Design review: a minibinder against a DUF3846 domain-containing protein

The target was a DUF3846 domain-containing protein from Clostridia.

Target sequence: MRVLLVEPGKAARPVEMKNDLHEMQQMVGGPIQALYPWEEPVAVVCNDEGKIMGLPLNRVLENYDIIAGAFFVCGIQGENFSSLTEKQMQKYQQMFLSPEKFIQTQEGLLCIRINPVVSPKPKTKKPPNHER

Starting binder: GNSYISKEGDTYYLFVRYVTNRAVDRTLDYLASVVSGNIKLEIYPDDYDDDINSIQIAVRGDDWREIFDEVLRIVEANR

A model of the two together, with the target as the first chain:
Amino acid sequence: MRVLLVEPGKAARPVEMKNDLHEMQQMVGGPIQALYPWEEPVAVVCNDEGKIMGLPLNRVLENYDIIAGAFFVCGIQGENFSSLTEKQMQKYQQMFLSPEKFIQTQEGLLCIRINPVVSPKPKTKKPPNHER
Amino acid sequence: GNSYISKEGDTYYLFVRYVTNRAVDRTLDYLASVVSGNIKLEIYPDDYDDDINSIQIAVRGDDWREIFDEVLRIVEANR
Repeated sequence: MRVLLVEPGKAARPVEMKNDLHEMQQMVGGPIQALYPWEEPVAVVCNDEGKIMGLPLNRVLENYDIIAGAFFVCGIQGENFSSLTEKQMQKYQQMFLSPEKFIQTQEGLLCIRINPVVSPKPKTKKPPNHER
Repeated sequence: GNSYISKEGDTYYLFVRYVTNRAVDRTLDYLASVVSGNIKLEIYPDDYDDDINSIQIAVRGDDWREIFDEVLRIVEANR
């Protein structure tokens, strides 16, 4: 099945995997947990023990779940995981395109995301400075 | 103006336009110094001026007003 792999510090990318528990566990680095953060019939499959294992923080989901370690996004058909459609793949690849950086303190967590420049237009030249 | 505040659920959002790179750096330092719980900073570089950004800050907690007020002062001071 075609799924979207999201790794800490990396842009999301499509991969092919077997619909097989062992391969899923290898991909996330441990026992799996499925999350359903959206109304769309897709699942986020992540490491159930990722935070306990101290895996690197990866992304914050919209409902404030913080995912540690690699995860993948797959489709749902009935009670089964399935491939993402082409439209779903494009949507979630864009959603997870920019990696997130985390600064952890004793009191809390700061998540930083730098979004890409949207326009391919040439840069507007700044006015000349006071370089005299 | 150049900023607005919104709320979704228990989370408050501040959006600010025309933020210089210096103001972003100072804002990041400030947020790191006061963070309690979870704070998210999103940076949107301008398409035309590489010294200009928009930013969005998400804060969940009772201190959102103090945080947003200070960020706005930082942005003004570092035009």

Each variant's structure and change in binding came from a model's predictions, not from measurement.

1. With Leu41 mutated to Glu and Glu42 to Val, the binder was predicted to bind far less strongly than the starting baseline. Binder Leu41 had made backbone hydrogen bonds with target Cys111 and Arg113, and binder Glu42 a salt bridge with that arginine. The variant could not be placed reliably, perhaps because the acid had moved to the opposite face of the strand.

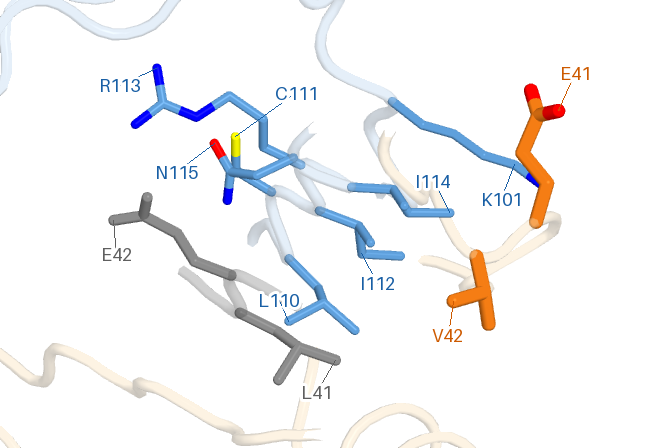
Leu41 to Glu and Glu42 to Val, overlaid on the baseline pose near target Cys111 and Arg113, with old side chains gray, new ones orange and target residues blue. Here and below, any dashes link polar atoms that lie close in one sampled model; the text goes by what most predictions agree on, which may be fewer bonds.

2. The takeaway for Lys40 to Tyr with Glu42 to Lys: predicted binding deteriorated sharply. The original residues had formed salt bridges with target Glu100 and Arg113, respectively. No dependable pose emerged. A lysine facing that arginine may have been repelled, though neither mutation was isolated.

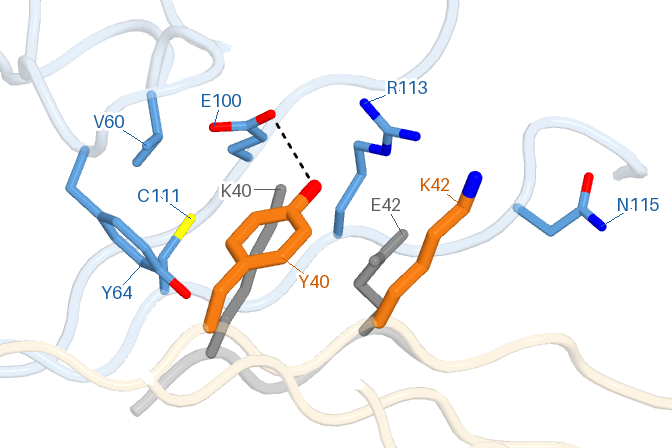
Lys40 to Tyr and Glu42 to Lys, with target Glu100, Cys111 and Arg113.

3. In the design with Lys40 to Leu and Arg60 to Met, the binder's modelled hold was weaker. Binder Leu40 still met target Cys111 and reached Tyr64, but could not pair with target Glu100. Binder Met60 gave up the arginine's contact with that tyrosine. The pose shifted, and binder Gly37 lost its backbone bond to target Glu107.

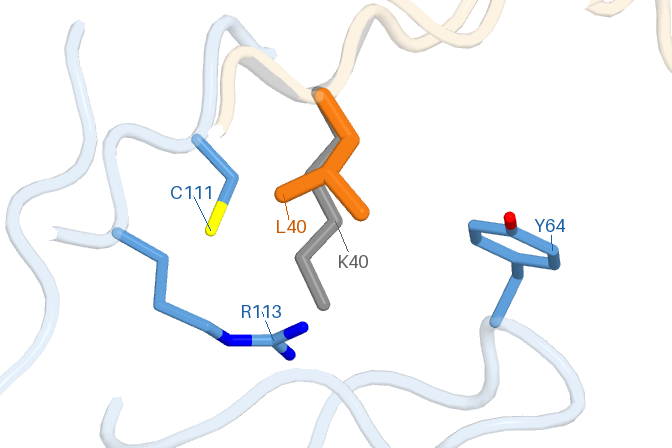
Lys40 to Leu, with the old binder overlaid on the new pose, near target Tyr64 and Cys111.

4. Tyr48 to His was assessed. Predicted verdict: neutral. This binder loop tyrosine had only grazed target Pro122 and Lys123, and histidine found no lasting contact. The pose moved, but there was apparently little to lose.

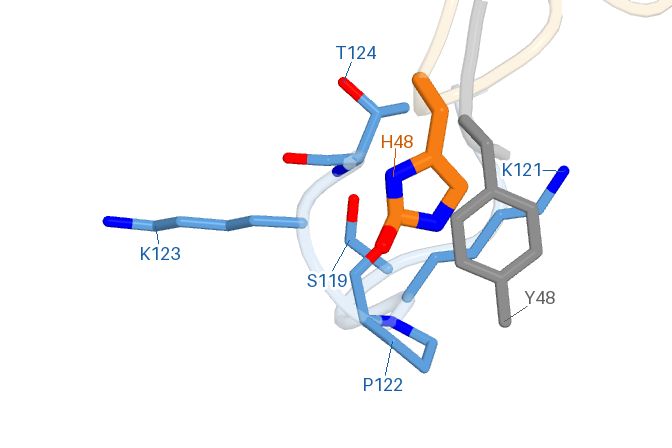
Tyr48 to His, with target Pro122 and Lys123.

5. With Val35 mutated to Met and Pro45 to Ala, the binder was expected to bind much less strongly. Binder Val35 had nestled against target Thr105, Gly108 and Leu109, while Pro45, in the binder's third strand, had brushed target Ile114, Asn115 and Val117. Crowding by methionine or loss of proline's rigidity could have been responsible, but the new pose was too uncertain to tell.

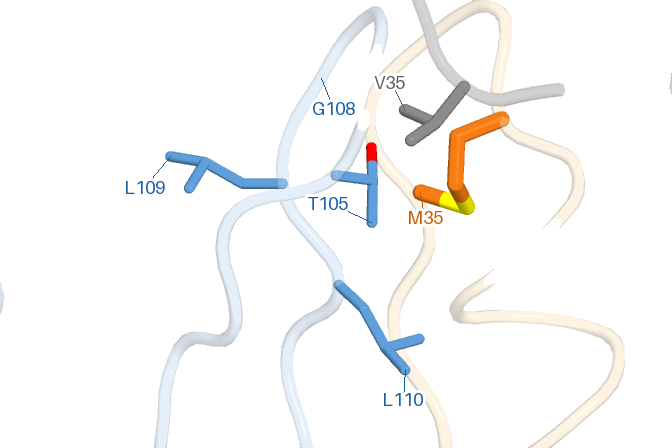
Val35 to Met, with target Thr105, Gly108 and Leu109.

6. The takeaway for Pro45 to Ile with Asp47 to Leu: computed binding deteriorated badly. Binder Pro45 had made only light contacts, whereas loop residue Asp47 had rested on target Val117 and hydrogen-bonded to the backbone of target Val118. A leucine side chain offered no such bond, but without a trustworthy pose the cause stayed open.

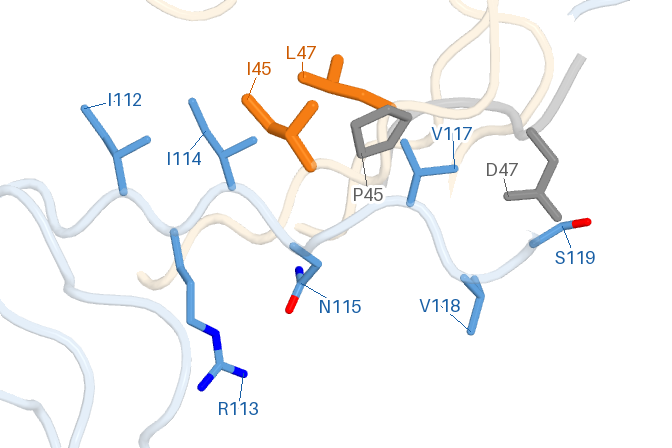
Pro45 to Ile and Asp47 to Leu, overlaid on the baseline pose near target Ile114, Val117 and Val118.

7. In the design with Gly37 to Pro and Tyr48 to Val, the predicted hold was far weaker. Binder Gly37 had made backbone hydrogen bonds with target Glu107 and Leu109, while binder Tyr48 was peripheral. The complex could not be modelled with confidence. Proline, which lacks an amide hydrogen and restricts the backbone, was the likelier cause.

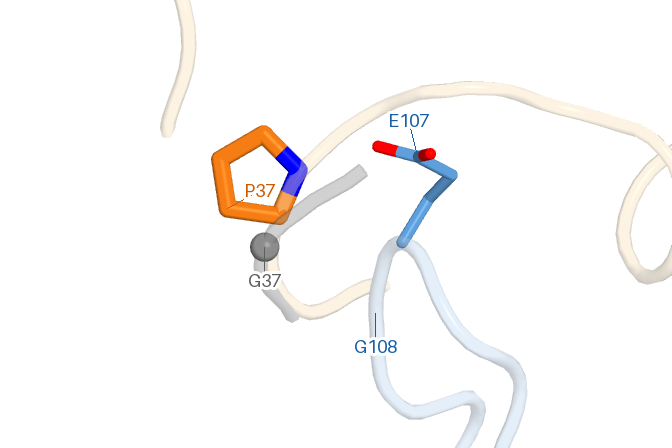
Gly37 to Pro, overlaid on the baseline pose near target Glu107 and Gly108.

8. Asp50 to Glu was assessed. Predicted verdict: neutral. Neither acid kept a steady contact from this binder loop. Although the pose shifted, the longer side chain with the same charge seemed immaterial.

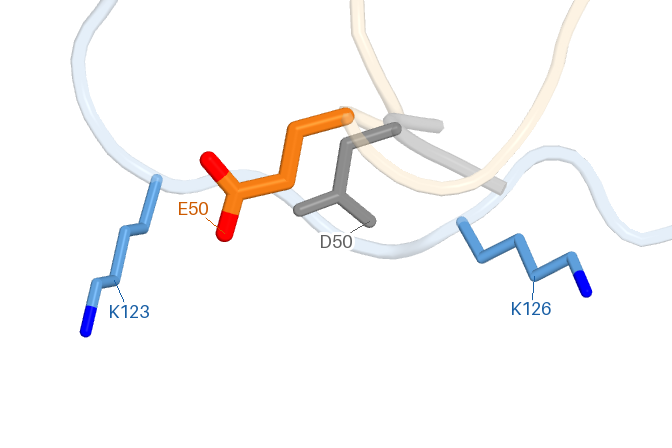
Asp50 to Glu, with target Lys123 and Lys126.

9. With Ile39 mutated to Leu and Arg60 to Thr, the binder was predicted to bind about as strongly. Binder Leu39 kept the backbone bonds to target Leu109 and Cys111 but stopped packing against Leu110, and binder Thr60 lost touch with target Tyr64. Both side-chain contacts appeared dispensable while the strands stayed paired.

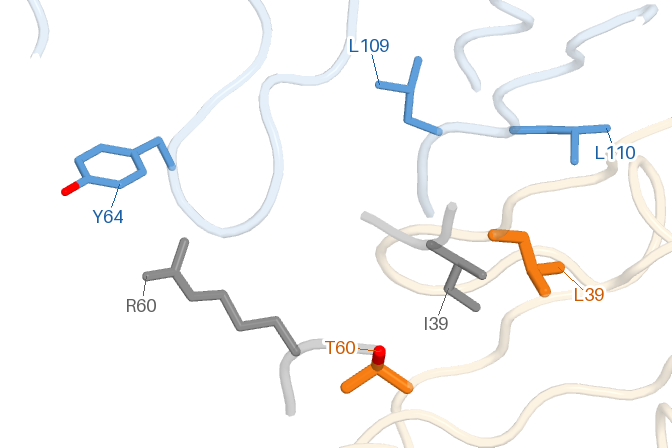
Ile39 to Leu and Arg60 to Thr, with target Tyr64, Leu109 and Leu110.

10. The takeaway for Gly37 to Leu: predicted binding deteriorated severely. This mutation alone left no reliable pose. The binder loop probably needed glycine's small size or backbone freedom to make its hydrogen bonds with target Glu107 and Leu109, which also fitted the proline result.

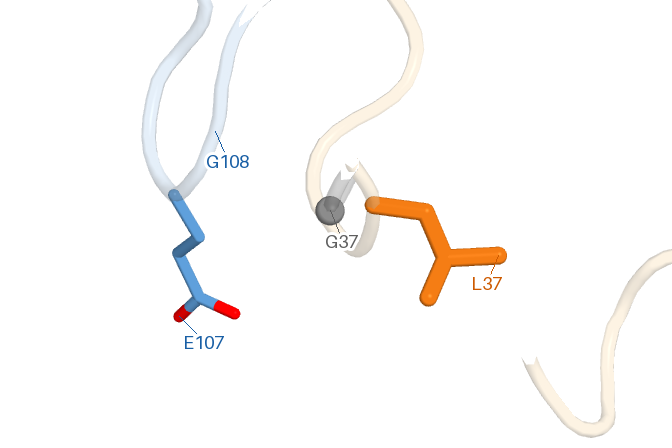
Gly37 to Leu, with target Glu107 and Gly108.

11. In the Lys40 to Ala design, the modelled hold was far weaker. The binder lysine had lain against target Cys111 and paired with Glu100, despite the like charge of target Arg113 nearby. Alanine gave no convincing pose. The milder loss in the design carrying Leu40 suggested that side-chain reach mattered, though size was not necessarily sufficient.

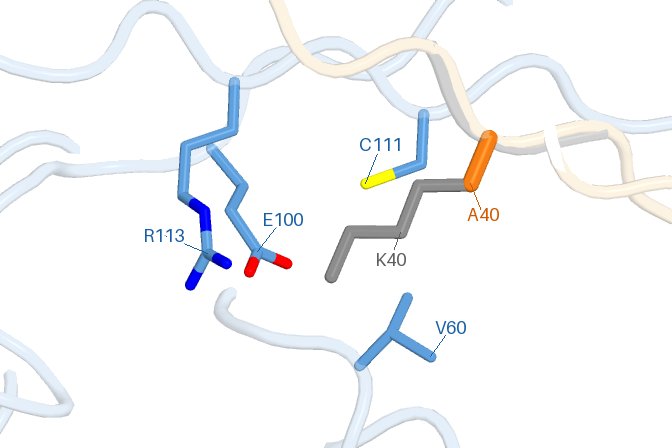
Lys40 to Ala, overlaid on the baseline pose near target Glu100, Cys111 and Arg113.

12. Glu42 to Asp was assessed. Predicted verdict: gain. The shorter acid kept both the packing and the salt bridge with target Arg113, while the pose shifted and binder Pro45 settled against target Ile114. Aspartate may have let this end of the strand sit closer. This design replaced the start as the baseline.

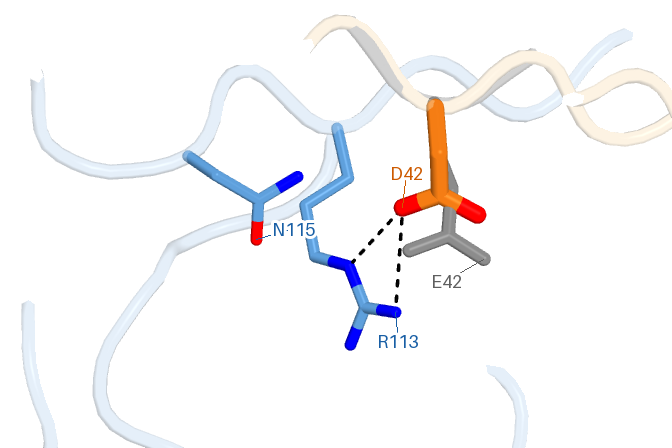
Glu42 to Asp, with the old binder overlaid on the new pose, near target Arg113 and Asn115.

13. With Ser36 mutated to Lys and Asn38 to Leu, the binder was predicted to bind far more strongly. Binder position 36 skimmed target Glu107 and Gly108 as before. Binder Asn38 had scarcely reached target Ile66 and Leu109, whereas leucine packed against target Tyr64 and Leu109. That hydrophobic contact was a plausible cause, though it was not isolated. Binder Lys40 meanwhile drew away from target Glu100, Cys111 and Arg113, so its salt bridge appeared dispensable. Both mutations joined the baseline.

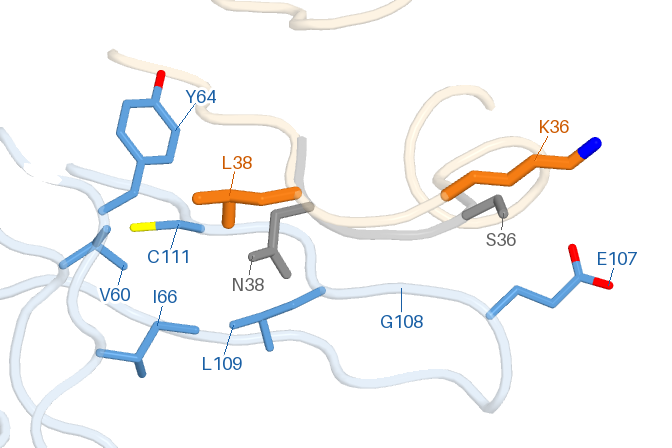
Ser36 to Lys and Asn38 to Leu, with target Tyr64, Glu107 and Leu109.

14. The takeaway for Leu28 to Met with Leu41 to Val: computed binding held steady. Methionine preserved the binder helix's contact with target Ile112. Binder Val41 lost leucine's packing on that residue but kept the backbone bonds to target Cys111 and Arg113, and binder Val35 slipped off target Leu109. Intact strand pairing again seemed to cushion small packing losses. Neither mutation was kept.

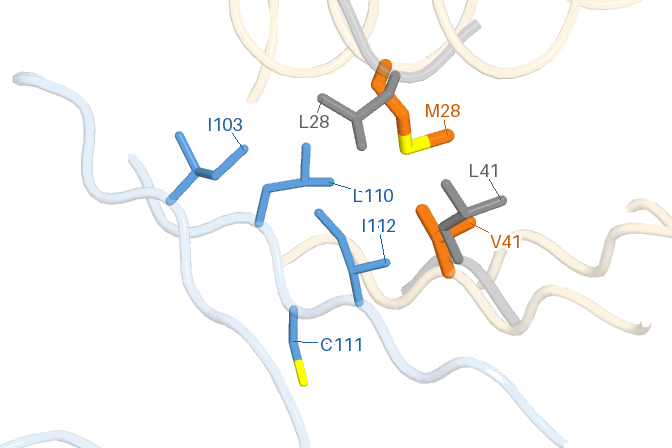
Leu28 to Met and Leu41 to Val, with target Cys111 and Ile112.

15. In the design with Asp47 to Pro and Arg60 to Leu, the predicted hold was stronger. Binder Asp47 had by now only grazed target Val117; proline lightly touched that residue, Val118, Pro120 and Lys125. Binder position 60 traded packing on target Tyr64 for a faint contact with Asn63. In the shifted pose, binder Lys40 lay against target Val60 and Cys111, again near Arg113. A stiffer loop may have helped, but the two effects could not be separated. Both mutations were carried forward.

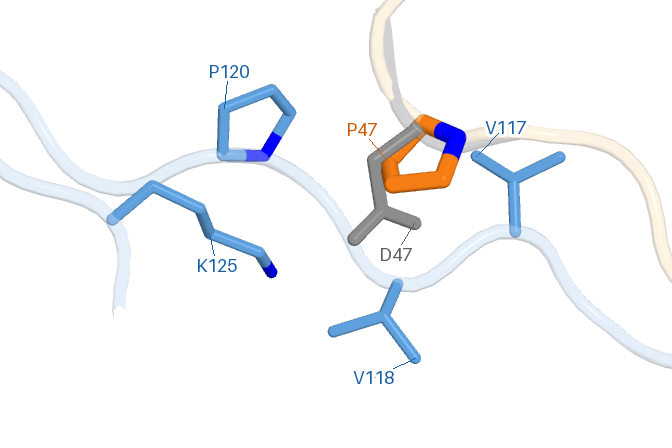
Asp47 to Pro, with the old binder overlaid on the new pose, near target Val117, Val118, Pro120 and Lys125.

16. Lys40 to Asn with Asp42 to Glu was assessed. Predicted verdict: a large loss. Binder Lys40 had packed against target Val60, Asn63 and Cys111 and hydrogen-bonded to Asn63; its shorter replacement hardly reached Val60 and Cys111. Binder Glu42 retained the salt bridge to target Arg113 but lost the packing there and a hydrogen bond to target Asn115. The earlier single mutations suggested that both changes contributed.

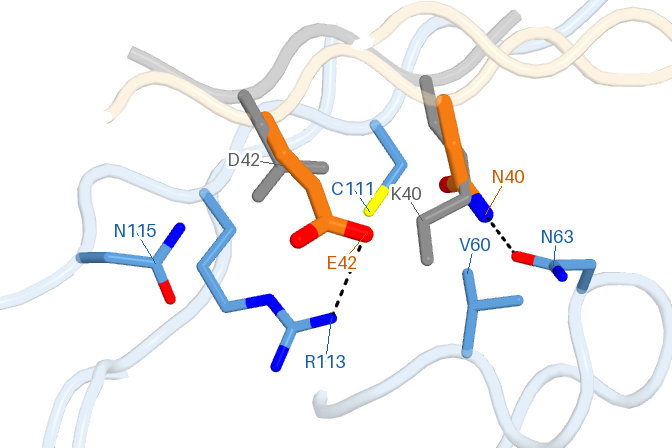
Lys40 to Asn and Asp42 to Glu, with target Val60, Asn63, Arg113 and Asn115.

17. With Leu28 mutated to Val, the binder was expected to bind about as strongly. The smaller side chain still reached target Ile112 from the binder's helix, suggesting that this contact accepted several hydrophobic shapes. The baseline kept leucine.

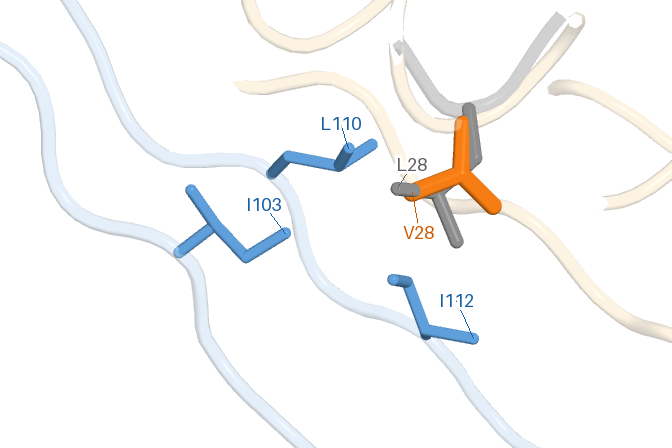
Leu28 to Val, with target Ile103, Leu110 and Ile112.

The best overall was design 15, carrying Ser36 to Lys, Asn38 to Leu, Glu42 to Asp, Asp47 to Pro and Arg60 to Leu. Its interface was modelled confidently, and it was predicted to bind far better than the start.

Final binder: GNSYISKEGDTYYLFVRYVTNRAVDRTLDYLASVVKGLIKLDIYPDPYDDDINSIQIAVLGDDWREIFDEVLRIVEANR

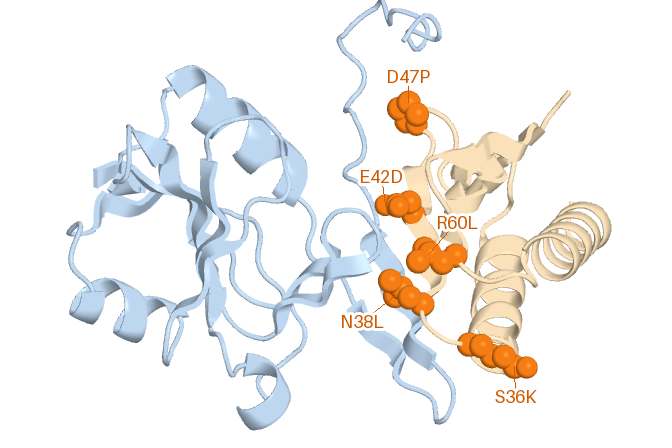
The final complex, with the target pale blue, the binder pale orange and side chains that differ from the start as orange spheres.

The predictions favored a binder that paired with the target's strand, using the backbones of binder Gly37, Ile39, Leu41 and Ile43 along target Glu107 to Asn115. On that frame they favored glycine at binder position 37, a long lysine at 40 reaching target Val60, Asn63 and Cys111, and a short acid at 42 facing target Arg113 and Asn115. Leucine at binder position 38, finally against target Val60 and Leu109, and proline at 47 also looked useful, although each arrived with a second mutation.

Conservative hydrophobic swaps were tolerated at binder positions 28, 39 and 41, as were histidine at 48 and glutamate at 50. The predictions argued against replacing binder Gly37 or shortening Lys40. They also disfavored the designs that removed the acid at 42, put a charge at 41, or changed Val35 or Pro45, though those warnings rested only on paired mutations.